Q: What is the target?

A: It is the small subunit of an actinomycete NADH-dependent nitrite reductase, or possibly one domain of it.

Q: Here is the target sequence: MHTAEIQLAHQGAWHTVCRYGDLLPGRGVAVLLDGEQIALFRDRAGGLYAVQNYDPFSDAYVLSRGITGSRGEVPVVFSPMYKQAFDLRTGSCLDEETAPDGTPARLLVWPVRVAPPAAR

And here is the starting design, an 89-residue minibinder: QKKYKINIDPEDEEGNDLYFDGLADLYGDSFKPAYKAYEKYKKTKSEKDLKKLEKAHAKFAKEIYGPYKKLKPEELSKKGKPIDDVVNQ

Predicted starting complex, target first:
């Protein structure tokens, strides 16, 4: 039995990637969309977030296994590898400005929504 | 290969507690050695206990996340294998 669907915006269209019931509050899941590995989170207030699963500090696809929380009003995920905090809305790292490869420490992010109910 | 160590901010005890408590909740006994090392470091703040914590956490991280450390998006796409908790159609 399907529950509400979670959709990501990519290339001008919404793509269903999982069901709302697949996300536990404070837990992440990883999905694939068009070759991108994306971490999805639901926070305890019901906010939905989608960021790249790749952690540039550990060179590993692990952010869906991270710990969600907040830093002030900012929803974050802590990487499980070295504990860098990333702003779930913008992808910006709150602890380091620069990734090891010299680029800005910022994750790709995607718009995410609960799909409207389908006609019964 | 660059190696980072766990980022423990002594000025952010609340964030540190959230992180270690969260991993303990998720991984239970697998994280217990690292969690105990954190409790000791939190009490003593000594460099010796920080190094023990760093080692315990590194062992945990290697066992749980090591297989994913070097996979790139194109390699993962080629394999067609999502990470364990992927629910995709």
């Amino acid at each position: 039995m399907h529950t509400a669907e979670i959709q990501l915006a990519h290339q001008g269209a919404w793509h269903t990637v999982c069901r709302y019931g697949d996300l536990l509050p404070g837990r992440g899941v990883a999905v694939l969309l068009d070759g991108e590995q994306i971490a999805l989170f639901r926070d305890r207030a019901g906010g939905l977030y989608a960021v790249q699963n790749y952690d540039p500090f550990s060179d590993a696809y692990v952010l869906s296994r991270g710990i969600t929380g907040s830093r002030g009003e900012v929803p974050v995920v802590f990487s499980p590898m070295y504990k860098q905090a990333f702003d779930l809305r913008t992808g910006s790292c709150l602890d380091e400005e620069t990734a090891p490869d010299g680029t800005p420490a910022r994750l790709l992010v995607w718009p995410v929504r609960v799909a409207p109910p389908a006609a019964r | 290969q660059k190696k980072y160590k766990i980022n423990i901010d002594p000025e952010d005890e609340e964030g540190n507690d959230l992180y270690f408590d969260g991993l303990a909740d998720l991984y239970g006994d697998s994280f217990k050695p690292a969690y105990k090392a954190y409790e000791k470091y939190k009490k003593t703040k000594s460099e010796k206990d920080l190094k023990k914590l760093e080692k315990a956490h590194a062992k945990f991280a290697k066992e749980i996340y090591g297989p994913y450390k070097k996979l790139k998006p194109e390699e993962l796409s080629k394999k067609g294998k999502p990470i364990d908790d992927v629910v995709n159609q």

Where do they meet?

A: The site spans target strands and loops. Its nonpolar residues include Val62, Ile67, Phe78, Pro80 and Met81, with Arg65, Lys83 and Asp95 among the charged ones. All structures and binding changes here come from a computer's assessment of predicted interfaces, not from measurement. Each variant is compared with the template, the best design so far, and its substitutions carry forward only if it improves on that design.

Q: Does changing the binder's tyrosine 19 to leucine and valine 86 to tyrosine loosen its hold?

A: Yes, the predicted hold is reduced. Tyr19, in the first helix, lies against target Phe78, Pro80 and Lys83 and hydrogen-bonds to the Pro80 backbone. Leucine loses that bond and the Phe78 contact, and binder Tyr4 loses its packing too. Position 86 has no steady contact either way, so the missing ring is the likelier cause.

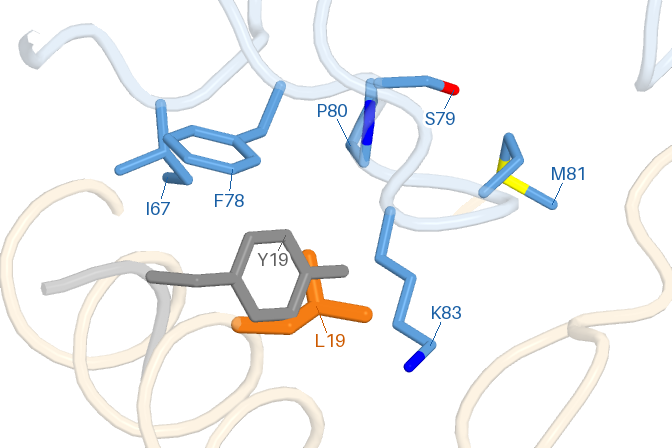
Tyrosine 19 to leucine near target Phe78, Pro80 and Lys83, with the old side chain gray, the new one orange and target residues blue. Here and below, any dashes link polar atoms that lie close in one sampled model; the text goes by what most predictions agree on, which may be fewer bonds.

Q: Would lysine 72 to threonine with valine 87 to isoleucine give me a better binder?

A: No, an equivalent one is predicted. Loop residue Thr72 only grazes target Tyr61, and neither residue at binder position 87 steadily engages the target.

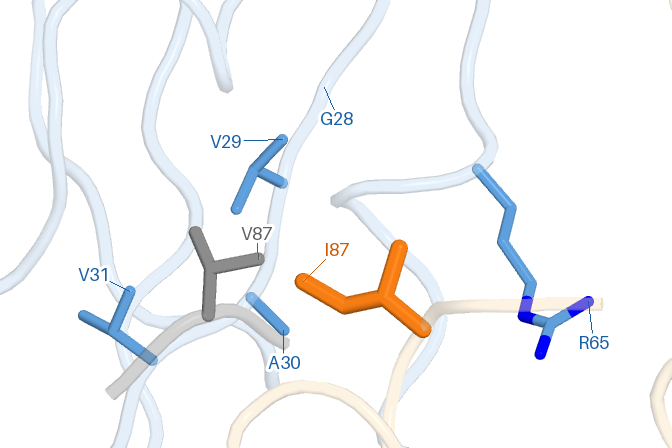
Valine 87 to isoleucine, with target Val29, Ala30 and Val31 and the old binder overlaid on the new pose.

Q: Would asparagine 7 to tyrosine with lysine 81 to tryptophan raise or lower binding?

A: Neither; binding is expected to stay about the same. Tyr7 keeps the loop's backbone pairing with target Tyr82 but trades a hydrogen bond to target Asp95 for packing. Trp81 gains contact with target Val62, without net benefit.

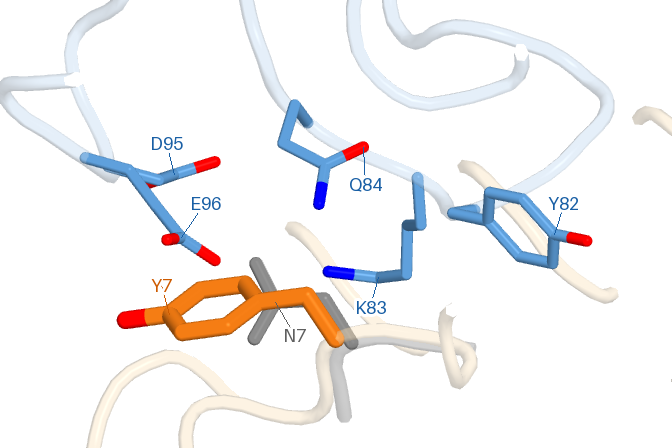
Asparagine 7 to tyrosine beside target Tyr82, Lys83 and Asp95.

Q: Do isoleucine 6 to leucine and aspartate 85 to serine weaken the hold?

A: No, the modelled hold becomes firmer, and this variant becomes the template. Loop position 6 shifts its packing from target Lys83 to Tyr82. Where Asp85 has no steady contact, Ser85 pairs its backbone with target Ala30 and Leu32, bonds to the Val17 backbone and rests against Val31. A small, uncharged residue may let the binder's strand settle along the target's, though either substitution could contribute.

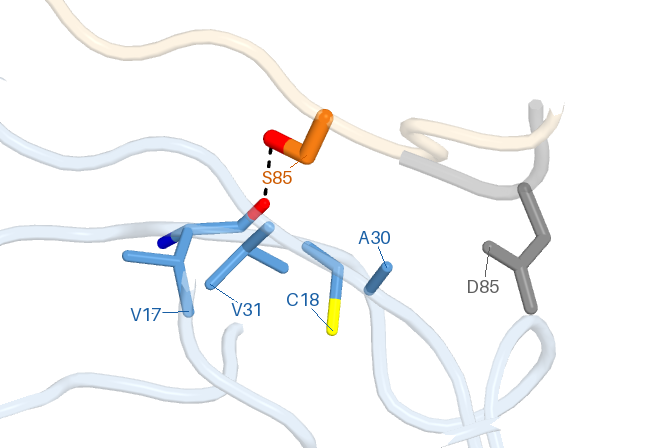
Aspartate 85 to serine near target Val17, Ala30 and Val31, with the old binder overlaid on the new pose.

Q: Would leucine 6 to arginine with alanine 61 to methionine make a better binder?

A: No, a far worse one is predicted. Arg6 exchanges packing on target Tyr82 for a salt bridge to Asp95, while binder Asn7 loses its bonds to both. Position 61, in the third helix, still meets target Met81. The salt bridge may come at the cost of the loop's fit.

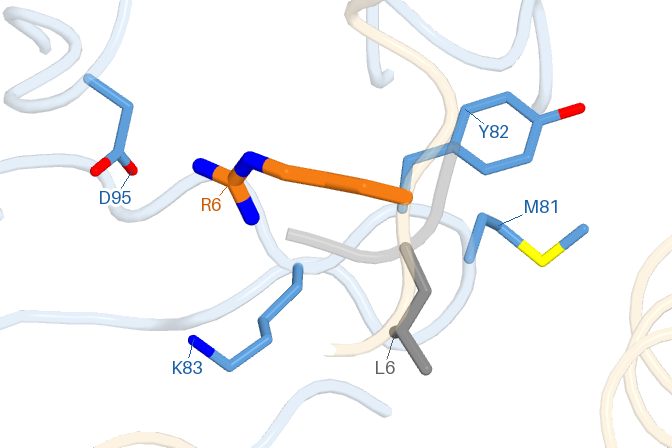
Leucine 6 to arginine near target Tyr82 and Asp95.

Q: Which way would lysine 70 to tyrosine and aspartate 84 to leucine move binding?

A: Neither way, by the prediction. Position 70 loses only a faint touch on target Asp59. Leu84 adds packing against target Cys18 and Asp22, but binder Ser85 loses its pairing with target Ala30, perhaps cancelling the gain.

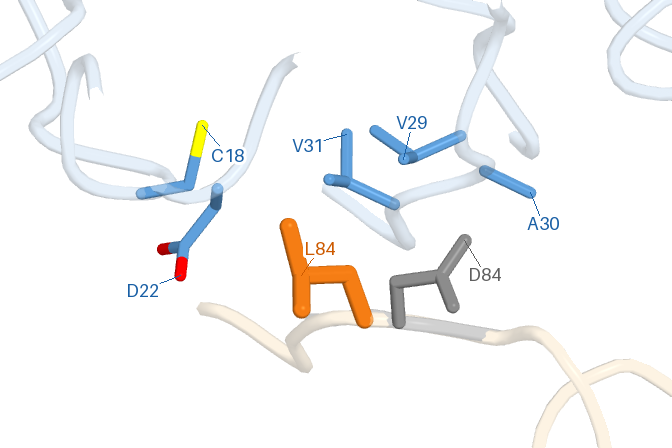
Aspartate 84 to leucine among target Cys18, Asp22 and Val29.

Q: Is the hold reduced by asparagine 7 to valine and glutamine 89 to tyrosine?

A: No, the computed hold is essentially unaffected. Val7 keeps the backbone bonds to target Tyr82 and Lys83, suggesting that asparagine's side chain is dispensable. The binder's last residue, previously almost free, now meets target Glu5, Thr16, Cys18 and Arg19, while binder Ile83 and Asp84 lose contacts.

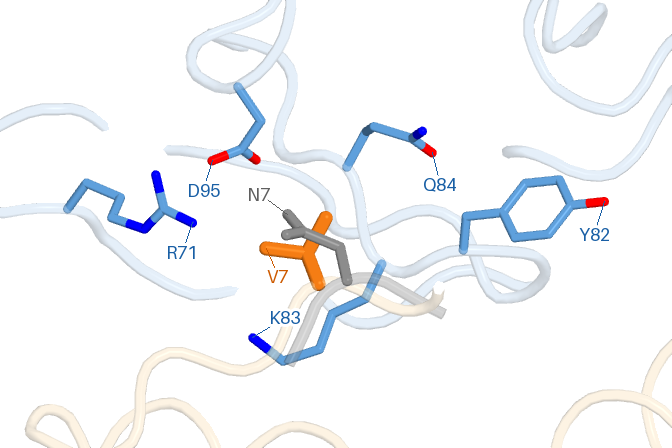
Asparagine 7 to valine beside target Tyr82, Lys83 and Gln84.

Q: Would ordering tyrosine 27 to aspartate with alanine 61 to methionine get me a better binder?

A: No, a worse one is expected. Asp27 gives up a light contact with target Arg65. Met61 reaches target Pro80 as well as Met81, while binder Tyr19 loses target Ile67, Phe78 and Ser79. Both variants containing Met61 suffer, which suggests crowding, but neither isolates it.

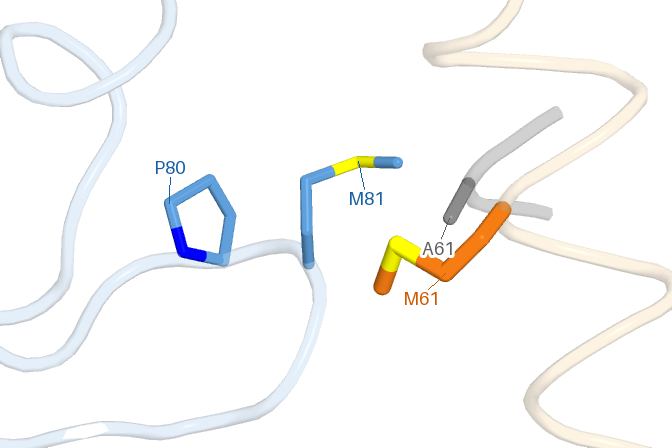
Alanine 61 to methionine beside target Pro80 and Met81.

Q: Should leucine 26 to tyrosine with lysine 70 to arginine raise or lower binding?

A: Raise it, the prediction says, and both join the template. Tyr26, in the first helix, keeps leucine's contact with target Arg27 but not Ile67, and Arg70 has no steady partner. These local contacts do not explain the gain, though farther away binder Ile83, Asp84 and Asn88 add contacts with target Leu32, Ala30 and His15, respectively.

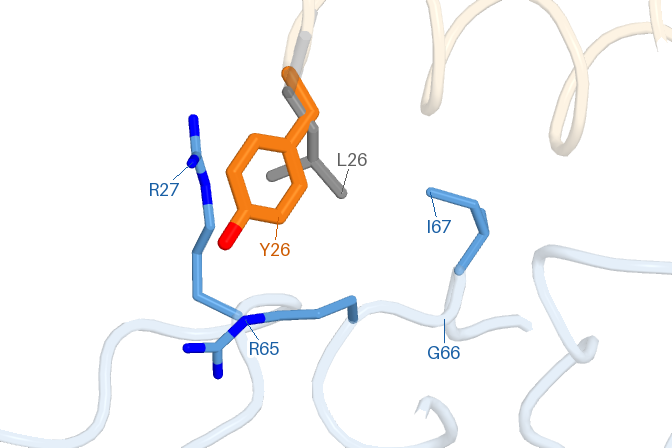
Leucine 26 to tyrosine near target Arg27 and Ile67.

Q: Do histidine 57 to isoleucine and lysine 72 to histidine loosen the hold?

A: Yes, the predicted hold falls sharply. His57, in the third helix, hydrogen-bonds to the backbone of target Pro80 and lies against Met81. Isoleucine's side chain cannot make that bond and hardly reaches Met81. Position 72 loses only glancing contacts, so His57 is probably the greater loss.

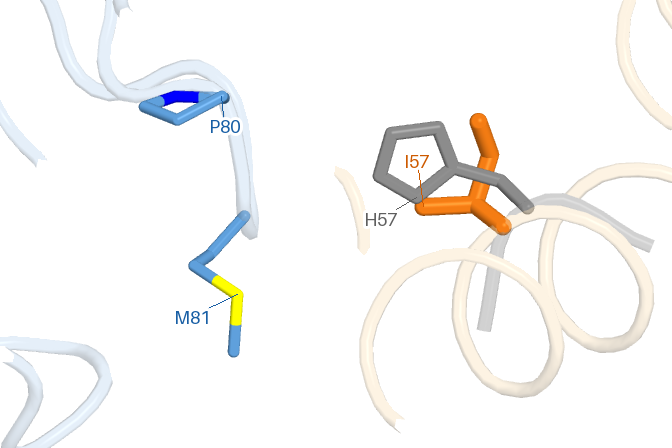
Histidine 57 to isoleucine beside target Pro80 and Met81.

Q: Would glycine 22 to methionine with lysine 81 to glutamate improve the binder?

A: No, it is predicted to be far worse. Met22 presses on target Ile67, which glycine only skims. Glu81 loses a backbone bond to target Arg65, and binder Tyr68 also comes off that arginine. Added bulk in the first helix or the loop's charge reversal could be responsible.

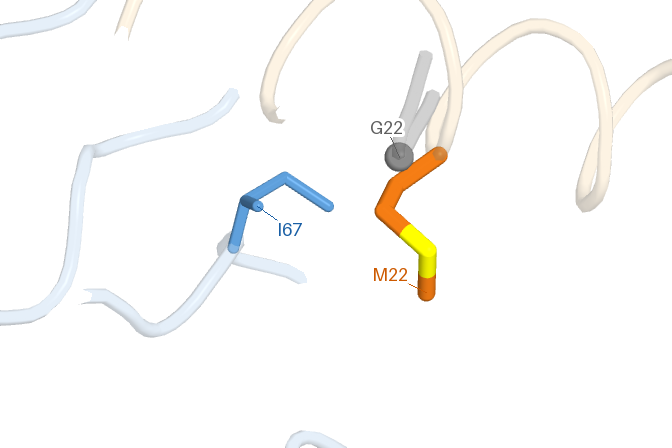
Glycine 22 to methionine beside target Ile67.

Q: Relative to the template, would tyrosine 68 to glutamine and valine 87 to tyrosine raise or lower binding?

A: Lower it, according to the model. Tyr68 pairs its backbone with target Tyr61 and covers Tyr61, Val62 and Arg65. Val87, in this template, nestles against target Val17 and Leu33 and pairs with Leu32. Both replacements merely brush target Arg65, so two anchors disappear together and their shares are unclear.

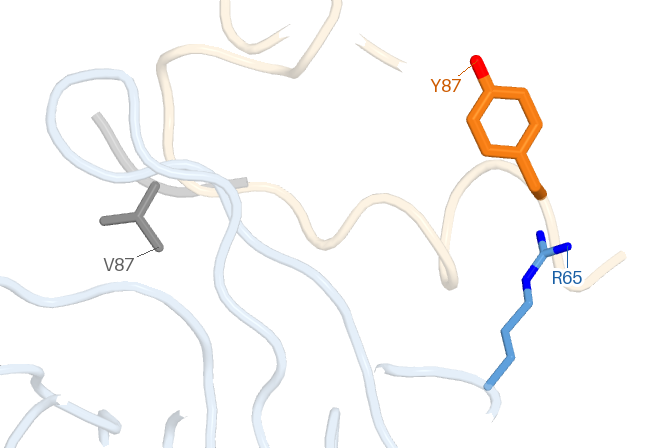
Valine 87 to tyrosine near target Arg65, with the old binder overlaid on the new pose.

Q: Do glycine 15 to glutamate and tyrosine 65 to phenylalanine reduce the hold?

A: No, the computed hold grows firmer, and both carry forward. Glycine scarcely reaches the target, whereas Glu15 forms salt bridges with target Arg71 and Lys83 and lies against Phe78. Phe65 keeps tyrosine's packing with target Val62, Arg65, Pro80 and Met81. Charge pairing is a plausible explanation, although removing a hydroxyl from a largely nonpolar patch may also help.

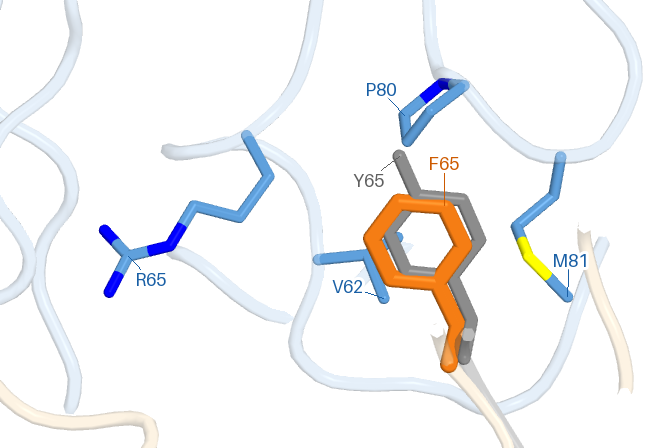
Tyrosine 65 to phenylalanine among target Val62, Arg65, Pro80 and Met81.

Q: Would tyrosine 19 to glutamate with proline 82 to aspartate give a better binder?

A: No, a far worse one is predicted, with no reliable placement on the target from which to read new contacts. Tyr19 covers target Ile67, Phe78 and Pro80, where burying a charge would presumably be costly. Binder Pro82 has little contact but might help shape its loop.

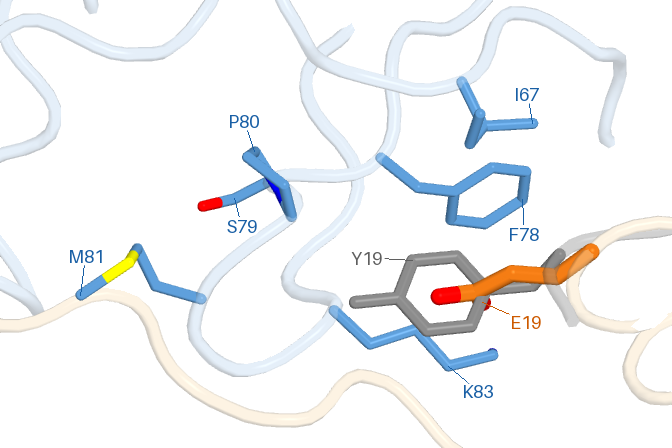
Tyrosine 19 to glutamate near target Ile67, Phe78 and Pro80, with the variant overlaid on the earlier pose.

Q: Would binding rise or fall with leucine 23 to valine and tyrosine 26 to glutamine?

A: Neither; predicted binding stays level. Val23 still reaches target Ile67, while Gln26 only skirts target Arg27, against which tyrosine rests. A ring at binder position 26 therefore seems optional.

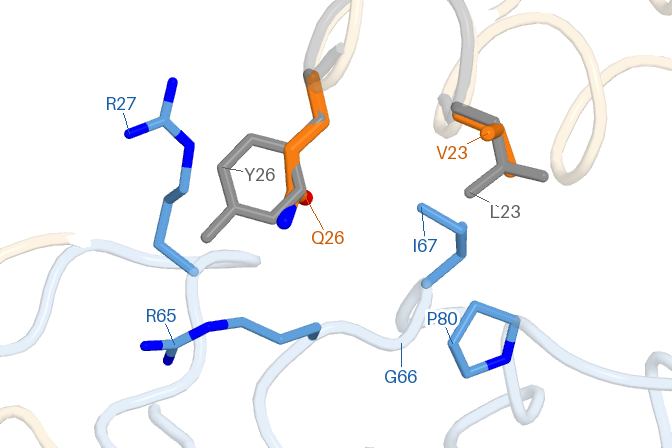
Leucine 23 to valine and tyrosine 26 to glutamine near target Arg27, Arg65 and Ile67.

Q: Does the hold suffer with arginine 70 to leucine and valine 87 to isoleucine?

A: No, the modelled hold is about the same. Position 70 remains without a steady partner. Ile87, branched like valine, preserves the contacts with target Val17, Leu32 and Leu33 and adds a backbone bond to Asp34.

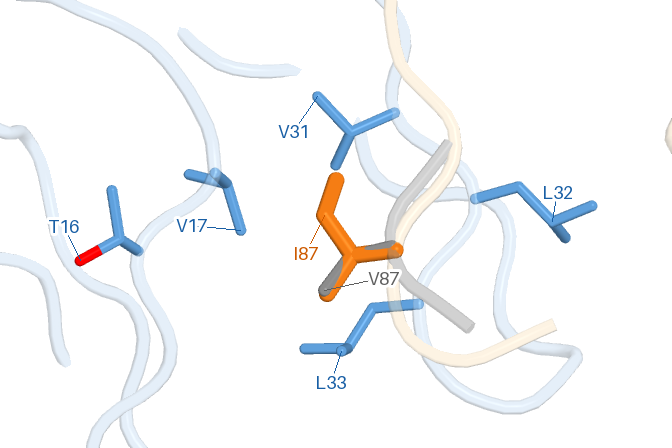
Valine 87 to isoleucine beside target Val17, Leu32 and Leu33.

Q: Would I get a better binder from leucine 23 to methionine and tyrosine 26 to lysine?

A: No, an equivalent one is expected. Met23 keeps target Ile67 and adds Pro80, while Lys26 leaves target Arg27 to bond with the backbone of Arg65 and Gly66. Binder Tyr19 loses its hydrogen bonds, possibly offsetting those gains.

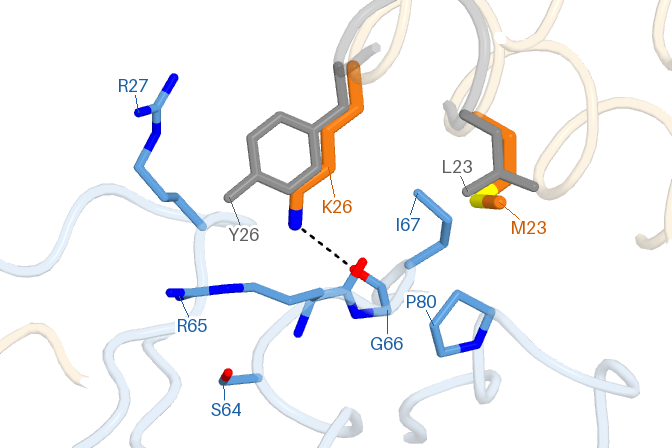
Leucine 23 to methionine and tyrosine 26 to lysine near target Arg65, Gly66, Ile67 and Pro80.

Q: Would leucine 6 to glutamate with glutamate 15 to proline raise or lower binding?

A: Lower it greatly, by the prediction. Glu6 leaves target Tyr82 and sits near the like charge of target Glu96, and binder Tyr4 loses its packing. Pro15 forfeits the salt bridges to target Arg71 and Lys83 and may distort the helix. Either substitution could do the damage.

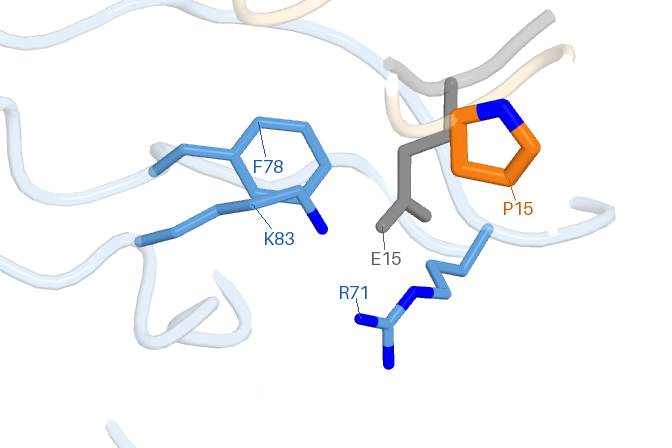
Glutamate 15 to proline near target Arg71, Phe78 and Lys83.

Q: Do glutamate 15 to phenylalanine and tyrosine 19 to tryptophan weaken the hold?

A: Yes, the predicted hold is reduced. Phe15 lies against target Ser70, Arg71 and Phe78 but cannot form salt bridges. Trp19 retains tyrosine's packing yet loses the bond to target Pro80. Extra aromatic surface apparently does not replace these polar contacts.

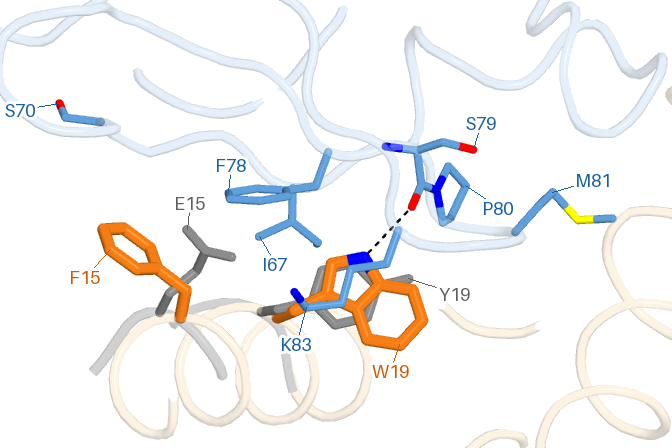
Glutamate 15 to phenylalanine and tyrosine 19 to tryptophan near target Arg71, Phe78, Pro80 and Lys83.

Q: Which design is best overall?

A: The one combining isoleucine 6 to leucine, glycine 15 to glutamate, leucine 26 to tyrosine, tyrosine 65 to phenylalanine, lysine 70 to arginine and aspartate 85 to serine. Its predicted binding is far better than the starting design's, and its interface is confidently modelled.

Its sequence is: QKKYKLNIDPEDEEENDLYFDGLADYYGDSFKPAYKAYEKYKKTKSEKDLKKLEKAHAKFAKEIFGPYKRLKPEELSKKGKPIDSVVNQ

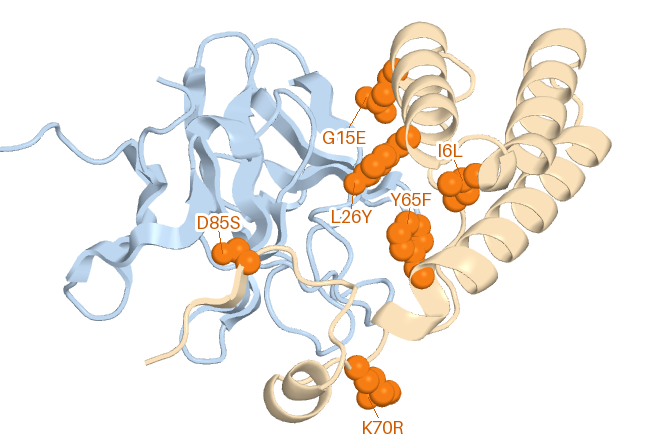
The final complex, with the target pale blue, the binder pale orange and side chains that differ from the start as orange spheres.

Q: What does this target want from a binder?

A: The predictions favor a core around target Pro80 that combines packing with hydrogen bonds to the target's backbone. Binder Tyr19 and His57 supply both, supported by the rings of Phe65 and Tyr68. They also favor glutamate at binder position 15, facing target Arg71 and Lys83, and leucine at 6, against target Tyr82. Along the binder's strand, they prefer a small serine at 85 and valine or isoleucine at 87. Binder positions 7, 23, 26 and 70 appear more tolerant.

Because the substitutions come in pairs, these individual preferences are inferences. With that caution, the predictions argue against charge at binder positions 6 and 19, proline at 15, a nonpolar replacement at 57, and bulky residues at 22, 61 and 87.